A binder for this site on a bacterial carrier domain-containing protein faces a problem of mixed chemistry. Aromatic and aliphatic side chains lie among acidic, basic and neutral polar ones, across helices and adjoining loops. Covering nonpolar surface is generally favorable, but any polar group buried along with it loses its water and needs a new partner.

The target has this sequence: MIPLKEQIRAFVVESFLFGDTTRTIADDASLIENDIIDSTGILELVTFVEDSFGITVGDAEILPANFDSISKVAAFIASKRSATGPIAAVA

The starting binder is a nanobody of 121 residues: QVQLQESGGGLVQPGGSLRLSCAASGGTLATQPTSWVRQAPGEGREWVSSILGRPGLKFYADSVKGRFTIARDNVKNTLYLLMDSLKSDDTAVYYCAKEEYTEATGEQVHWGQGTQVTVSS

Co-folded model of the target and the binder:
């Protein structure tokens, strides 16, 4: 229904840009280098991902490679959902 | 399993208003996205509006933006669609749908049975 990237973008805008929909965030833009999120913001993003998409994020998976852009978060969610189909991956 | 039941459809004149309700049981609407999707006769399903579980962000199709408002009451566990300025093109069966993913079940979408909205002069 709503694309993953658009759900993630909406959360980032609401939570870290205080609802400013006039700012454009490129899908691949670093959230950290652009000062959009910090270490606390990453944890909020992880919580959002777990709650909104029904996946479990392990401590070892909380990495910039997985969370530092809208595209990276979307790809991470997609990979977790693929791995937990009829045969669930061991975490 | 969540079960969804729509109500509030009916016959209205162009320019009129309706409020659709979608009551949920057997699961919460508060944690993963819920949506309104409509289907006109002889056509495919068209996404209308969604609300996220948290923080409850709202999205609308361009064809309804400014006229429709999605809302969720977490106490009543009910999704609403407030429809204003209705046009004949809004005539359709309106379904609520809840997206749900768990590690046990994978991706699922739960659908209600639909409620008919007819906009006719």

Residues are numbered sequentially along each chain, without an antibody numbering scheme. All structures here are computed, and effects on binding are estimated from those models rather than measured. Each round makes an edit to the reference, the best design so far, beginning with the starting nanobody.

Round 1 tests p.Gln32Asn in CDR1, where the glutamine rests against target Ser52. The variant ranks lower than the reference and is set aside. It cannot be placed reliably on the target, so its contacts are unknown. Asparagine keeps the amide but is a methylene shorter, which suggests that reach matters here.

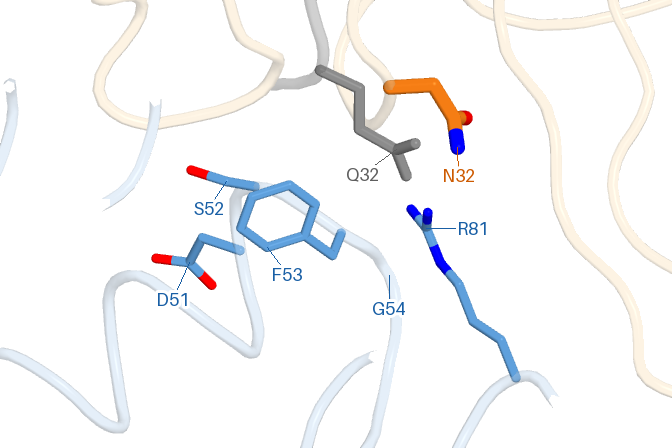
The site of p.Gln32Asn, with the old side chain in gray, the new one in orange, and target Asp51, Ser52, Phe53, Gly54 and Arg81 in blue. Each close-up shows one of several predicted models, with close polar atoms joined by dashes; the text counts only contacts that most of the models share.

In round 2, p.Thr102Asn replaces a CDR3 threonine that only grazes target Gly54. The ranking is essentially unchanged, and the reference stays. Asparagine makes the same marginal contact, while binder Phe59 gains target Gln7 and binder Trp111 loses target Met1. So peripheral a position probably has little reason to prefer either small polar residue.

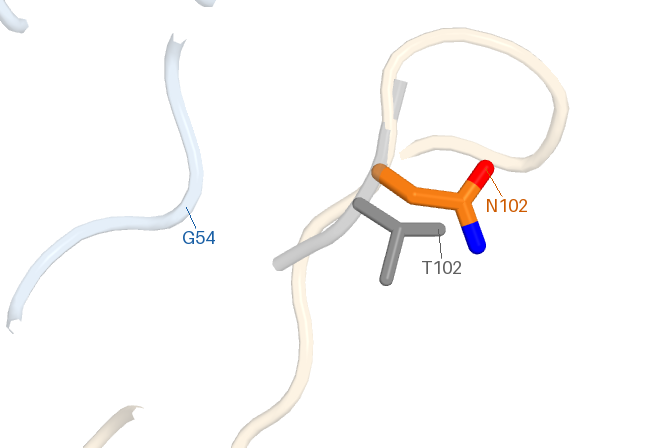
The edit p.Thr102Asn beside target Gly54.

Round 3 brings p.Pro55Phe to CDR2, where the proline lies against target Phe11 and Phe48. This variant is expected to be a stronger binder and becomes the reference. Yet the new ring has no consistent contact with the target. Elsewhere, binder Thr31 gains a hydrogen bond to the backbone of target Asp51, and binder Phe59 meets target Gln7. Hydrogen bonds from binder Arg54 to target Ser52 and from binder Glu103 to target Thr56 disappear. Removing proline's backbone constraint may let the loop settle differently, although the contacts do not clearly explain the gain.

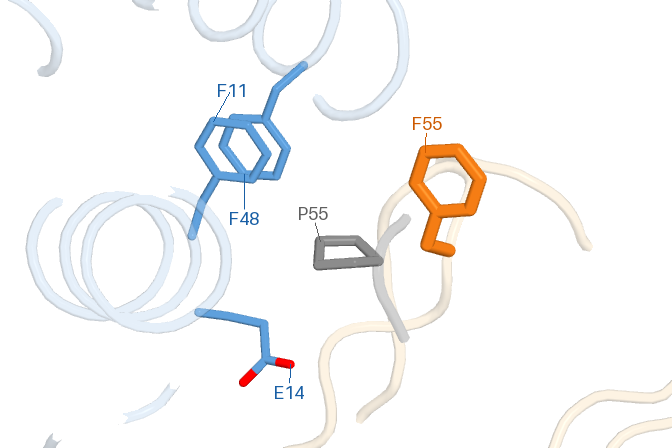
The edit p.Pro55Phe with target Phe11, Glu14 and Phe48.

Round 4, p.Phe59Tyr, adds a hydroxyl to a CDR2 ring that touches target Ile2, Gln7 and Ala10. The result ranks far lower, so phenylalanine stays. No dependable model of the complex emerges. Plausibly, this largely nonpolar patch offers the hydroxyl too little room or no hydrogen-bond partner.

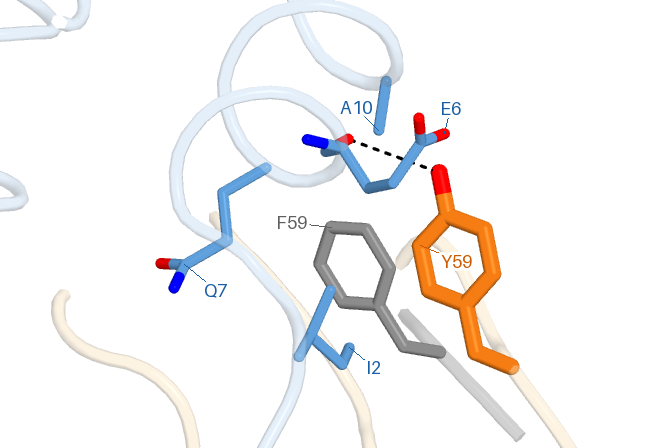
The edit p.Phe59Tyr with target Ile2, Glu6, Gln7 and Ala10.

With p.Gln32Gly, round 5 removes the binder side chain that leans on target Ser52. A much weaker binder is expected, and the edit is dropped. Glycine merely brushes target Asp51 and Ser52. Some CDR2 packing is gained, but binder Thr31 loses its hydrogen bond and binder Leu57 leaves target Ala10. Together with the asparagine result, this suggests that glutamine's full length helps seat CDR1.

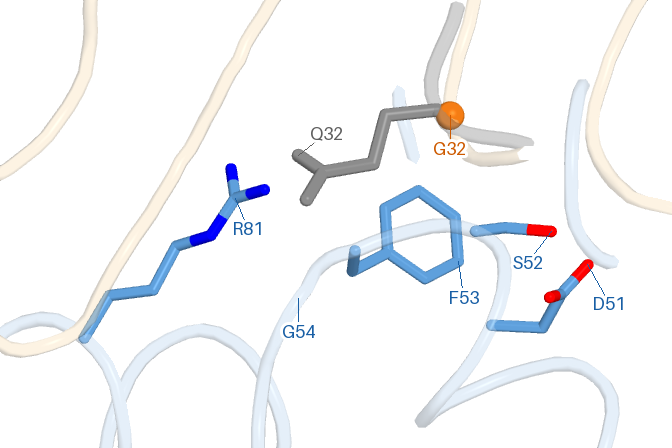
The edit p.Gln32Gly with target Asp51 through Gly54 and Arg81.

Round 6 tries p.Leu57Trp at a CDR2 leucine that contacts Ala10, Phe11 and Glu14 on a target helix. The variant ranks far below the reference. Its position on the target is uncertain, but a broad, rigid indole may simply not fit where leucine does.

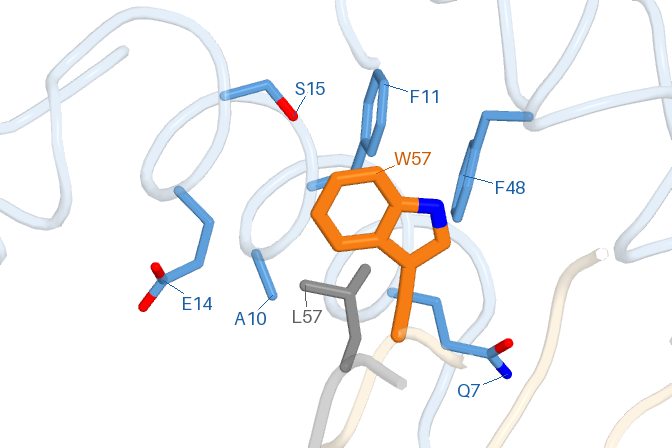
The edit p.Leu57Trp among target residues including Ala10, Phe11, Glu14 and Phe48.

Round 7 turns to CDR3 with p.Tyr101His. The tyrosine lies against target Gly54, Ile55 and Arg81 and hydrogen-bonds to target Thr84. The histidine variant is expected to be a far weaker binder and is not kept. Modelling gives no trustworthy arrangement of the chains. A smaller, more polar ring probably covers this surface poorly.

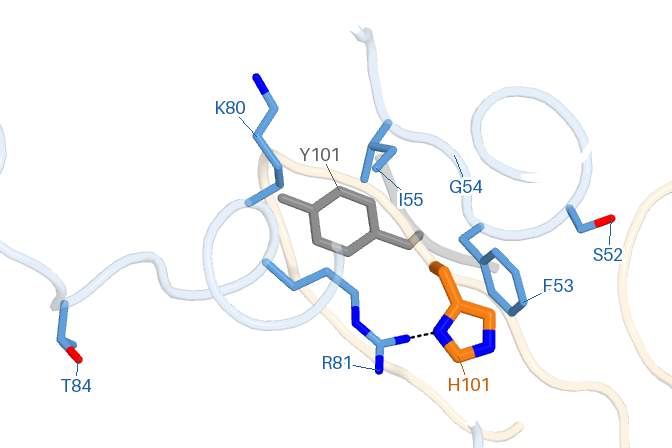
The edit p.Tyr101His among target residues including Gly54, Ile55, Arg81 and Thr84.

In round 8, p.Leu57Lys puts a positive charge in place of the leucine touching target Ala10, Phe11 and Glu14. It ranks far lower, and leucine remains. A salt bridge to target Glu14 is conceivable, but there is no reliable complex to support one. Since both tryptophan and lysine fare badly, the position seems to need a nonpolar side chain of moderate size.

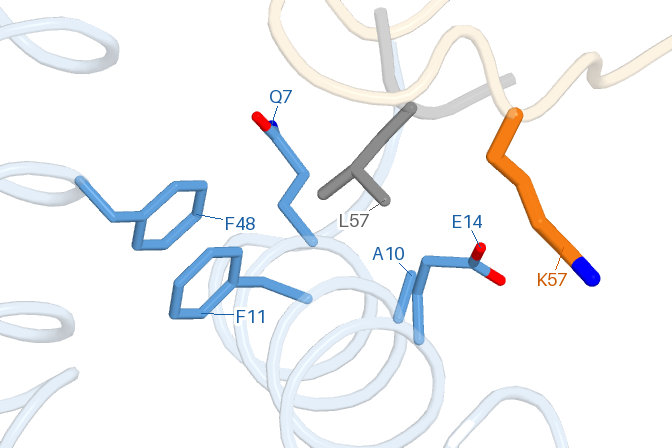
The edit p.Leu57Lys with target Gln7, Ala10, Phe11, Glu14 and Phe48.

Round 9 makes p.Tyr101Trp, replacing the phenol that contacts target Gly54, Ile55 and Arg81 and hydrogen-bonds to target Thr84. The design ranks higher and is the new reference. Tryptophan preserves that packing, trades the hydrogen bond for close contact with target Thr84, and extends to target Gly85. Broad aromatic coverage appears to be worth more here than the hydroxyl.

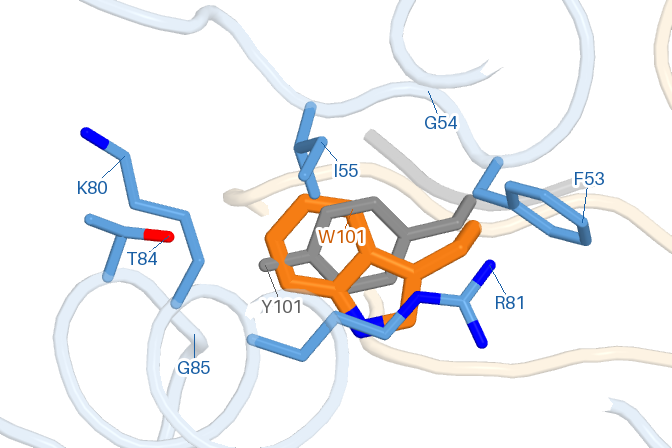
The edit p.Tyr101Trp among target residues including Gly54, Ile55, Arg81, Thr84 and Gly85.

Round 10 applies p.Trp101Phe to the indole now spanning target Gly54, Ile55, Arg81, Thr84 and Gly85. The prediction is a weaker binder, so tryptophan is retained. Phenylalanine keeps most of these neighbors and adds target Phe53, and binder Glu107 gains packing against target Arg81. The ring no longer reaches target Gly85, however, which is consistent with a preference for the larger face.

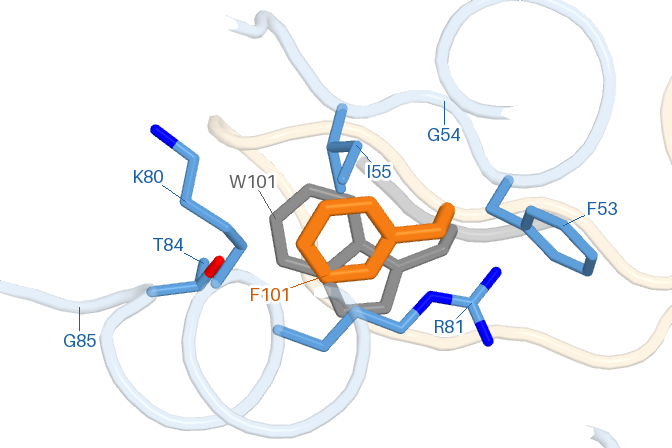
The edit p.Trp101Phe among target residues including Phe53, Ile55, Arg81 and Gly85.

Round 11, p.Ala104Glu, changes a CDR3 alanine in glancing contact with target Pro86. It ranks about level with the reference and is not carried forward. Glutamate skims the same proline and finds no new partner, so its charge presumably stays in water.

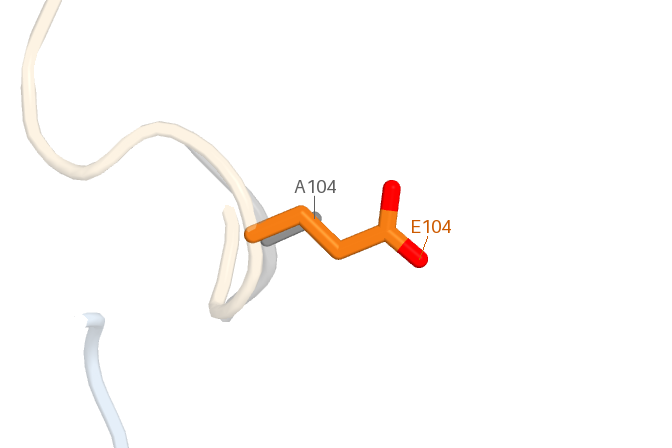
The edit p.Ala104Glu, with no target residue near enough to be drawn.

In round 12, p.Gly53Gln gives a side chain to a CDR2 glycine that scarcely meets target Ser52. The variant ranks lower and is discarded. The glutamine makes no lasting target contact. Binder Gln32 and Phe55 gain contacts with the target's aromatic rings, but binder Thr31 lets go of target Asp51, and binder Leu57 of target Phe48. Glycine may permit a loop shape that glutamine disturbs.

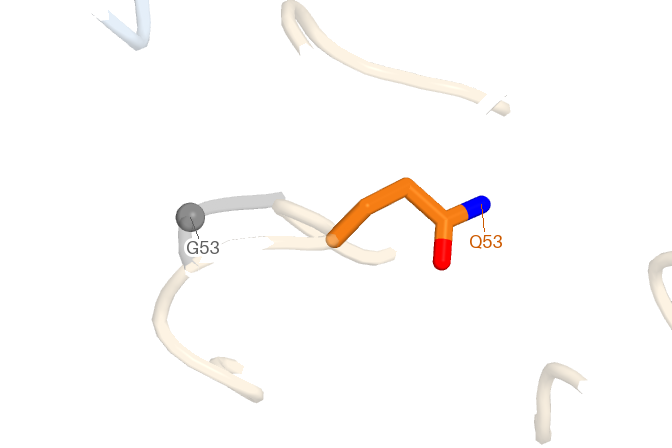
The edit p.Gly53Gln, with the old binder superimposed on the new pose and no target residue near enough to be drawn.

Round 13 tests p.Trp101Leu, exchanging the ring system over target Gly54, Ile55, Arg81, Thr84 and Gly85 for a branched chain. This is expected to be a much weaker binder, and the reference stands. The variant has no well-defined placement. Hydrophobicity alone seems insufficient, and the series at this position points to a large, flat side chain.

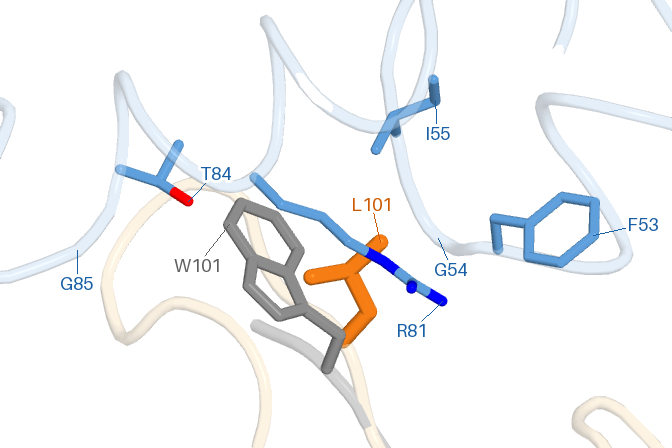
The edit p.Trp101Leu with target Phe53, Gly54, Ile55, Arg81, Thr84 and Gly85.

Round 14 introduces p.Leu52Ser in CDR2, where the leucine sits against target Gln7 and Phe48. The design ranks far lower and is rejected. The model cannot settle on a bound arrangement. Small, polar serine would likely leave a gap beside the target's aromatic ring.

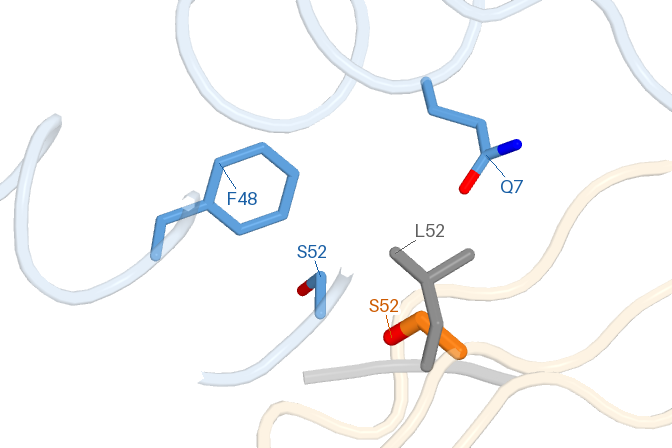
The edit p.Leu52Ser with target Gln7, Phe48 and Ser52.

In round 15, p.Ser35Gly alters a CDR1 serine in contact with target Met1. A weaker binder is predicted, so serine stays. Glycine hardly reaches the methionine, and binder Trp111 loses it as well. Even a small side chain may help to cradle the target's N-terminus.

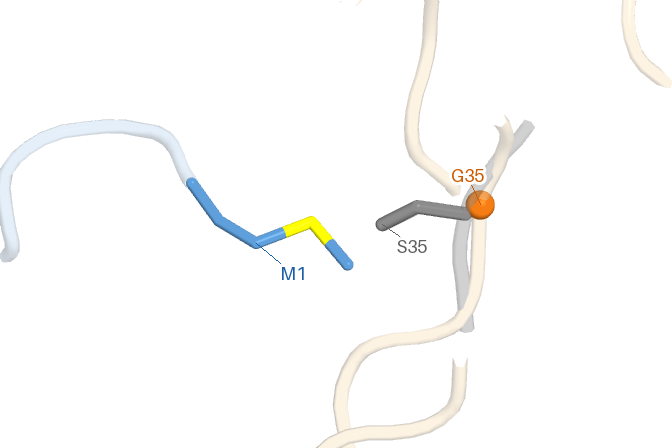
The edit p.Ser35Gly beside target Met1.

Round 16 makes p.Ser50Arg at a CDR2 serine that lightly touches target Ile2. It ranks far beneath the reference. Arginine forms a hydrogen bond to target Gln7, and binder Leu52 gains target Ser52. However, binder Thr31 loses its bond to target Asp51, binder Gln32 parts from target Ser52, and binder Trp101 from target Gly85. The long side chain may be shifting the whole interface, at a cost its new bond cannot repay.

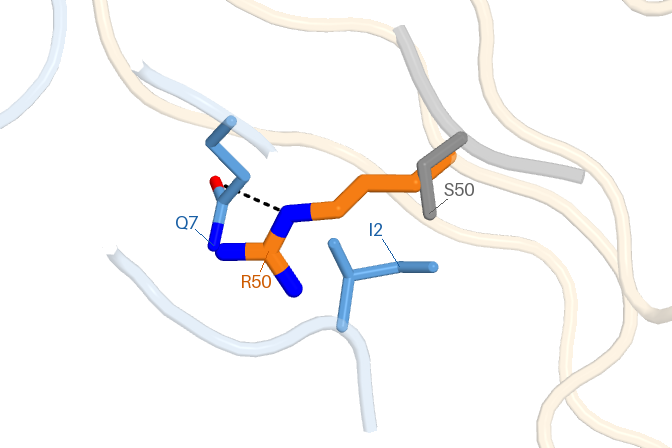
The edit p.Ser50Arg with target Ile2 and Gln7.

Round 17, p.Gly106Lys, replaces a CDR3 glycine that just reaches target Pro86. The variant is expected to be a far weaker binder and is left behind. Lysine lies against target Thr84 and hydrogen-bonds to it, while binder Trp101 loses target Gly85. These changes hardly account for so large a drop, and perhaps the loop depends on glycine's backbone freedom.

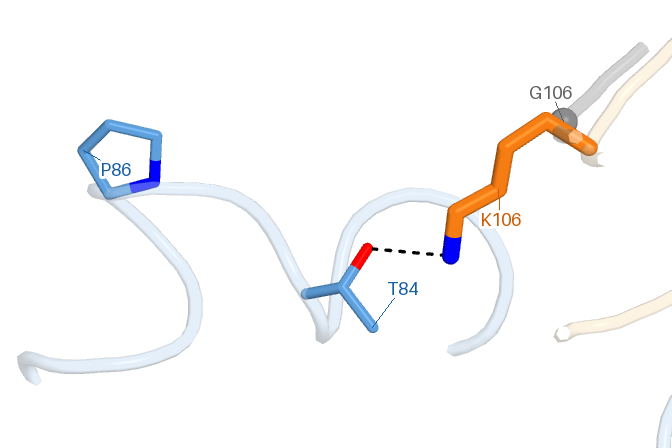
The edit p.Gly106Lys with target Thr84 and Pro86.

In round 18, p.Pro33Met changes a CDR1 proline in faint contact with target Gln7 and Ser52. The design ranks higher and becomes the reference. Methionine nestles against target Ile2 and Gln7. Neighboring binder Gln32 gains a backbone-to-backbone hydrogen bond with target Asp51 and contact with target Phe53, and binder Leu52 meets target Ser52. In exchange, binder Thr31 leaves target Asp51 and binder Glu99 leaves target Met1. The flexible side chain probably fills unused space, while the loss of proline may free the backbone to pair with the target.

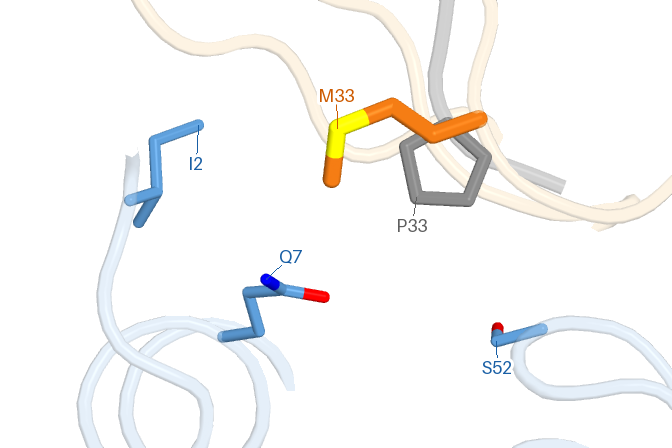
The edit p.Pro33Met with target Ile2, Gln7 and Ser52.

The best design overall is therefore p.Pro33Met/p.Pro55Phe/p.Tyr101Trp. It ranks far higher than the starting nanobody, and its interface is predicted with confidence.

Its sequence is: QVQLQESGGGLVQPGGSLRLSCAASGGTLATQMTSWVRQAPGEGREWVSSILGRFGLKFYADSVKGRFTIARDNVKNTLYLLMDSLKSDDTAVYYCAKEEWTEATGEQVHWGQGTQVTVSS

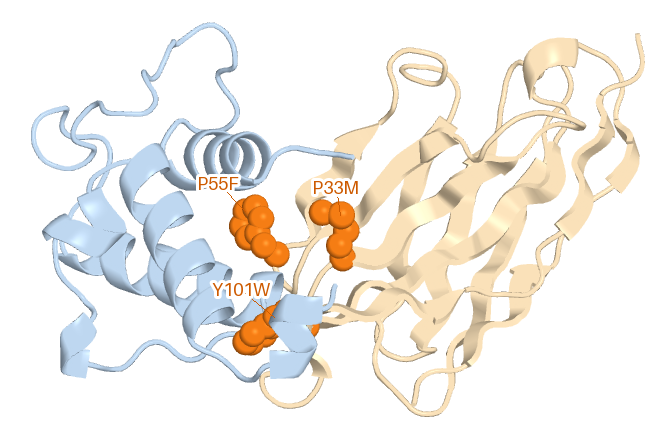
The final complex, with the target in pale blue, the binder in pale orange, and side chains that differ from the start as orange spheres.

The predictions favor a binder that covers this target with closely fitted nonpolar side chains. Binder Met33 and Phe59 cover target Ile2 and Gln7, while framework Trp47 meets target Met1 and Ile2. Binder Leu52 and Leu57 supply medium-sized aliphatic groups around target Phe48, with Leu57 also lying along the target helix from Ala10 to Glu14. At binder position 55, phenylalanine is preferred to proline and touches target Phe11 in the final model. Binder position 101 calls for a broad aromatic face over target Gly54, Ile55, Arg81 and Thr84, and tryptophan is the best of those tried. Polar support comes from binder Gln32, along target Asp51 to Gly54, and from a salt bridge between binder Glu107 and target Arg81.

On the binder, the predictions disfavor shortening Gln32, Ser35 or Leu52, adding a hydroxyl to Phe59, placing great bulk or a positive charge at position 57, and shrinking the ring at 101. They also favor leaving Ser50, Gly53 and Gly106 small, since long polar replacements there rank lower even when they form a new hydrogen bond to the target.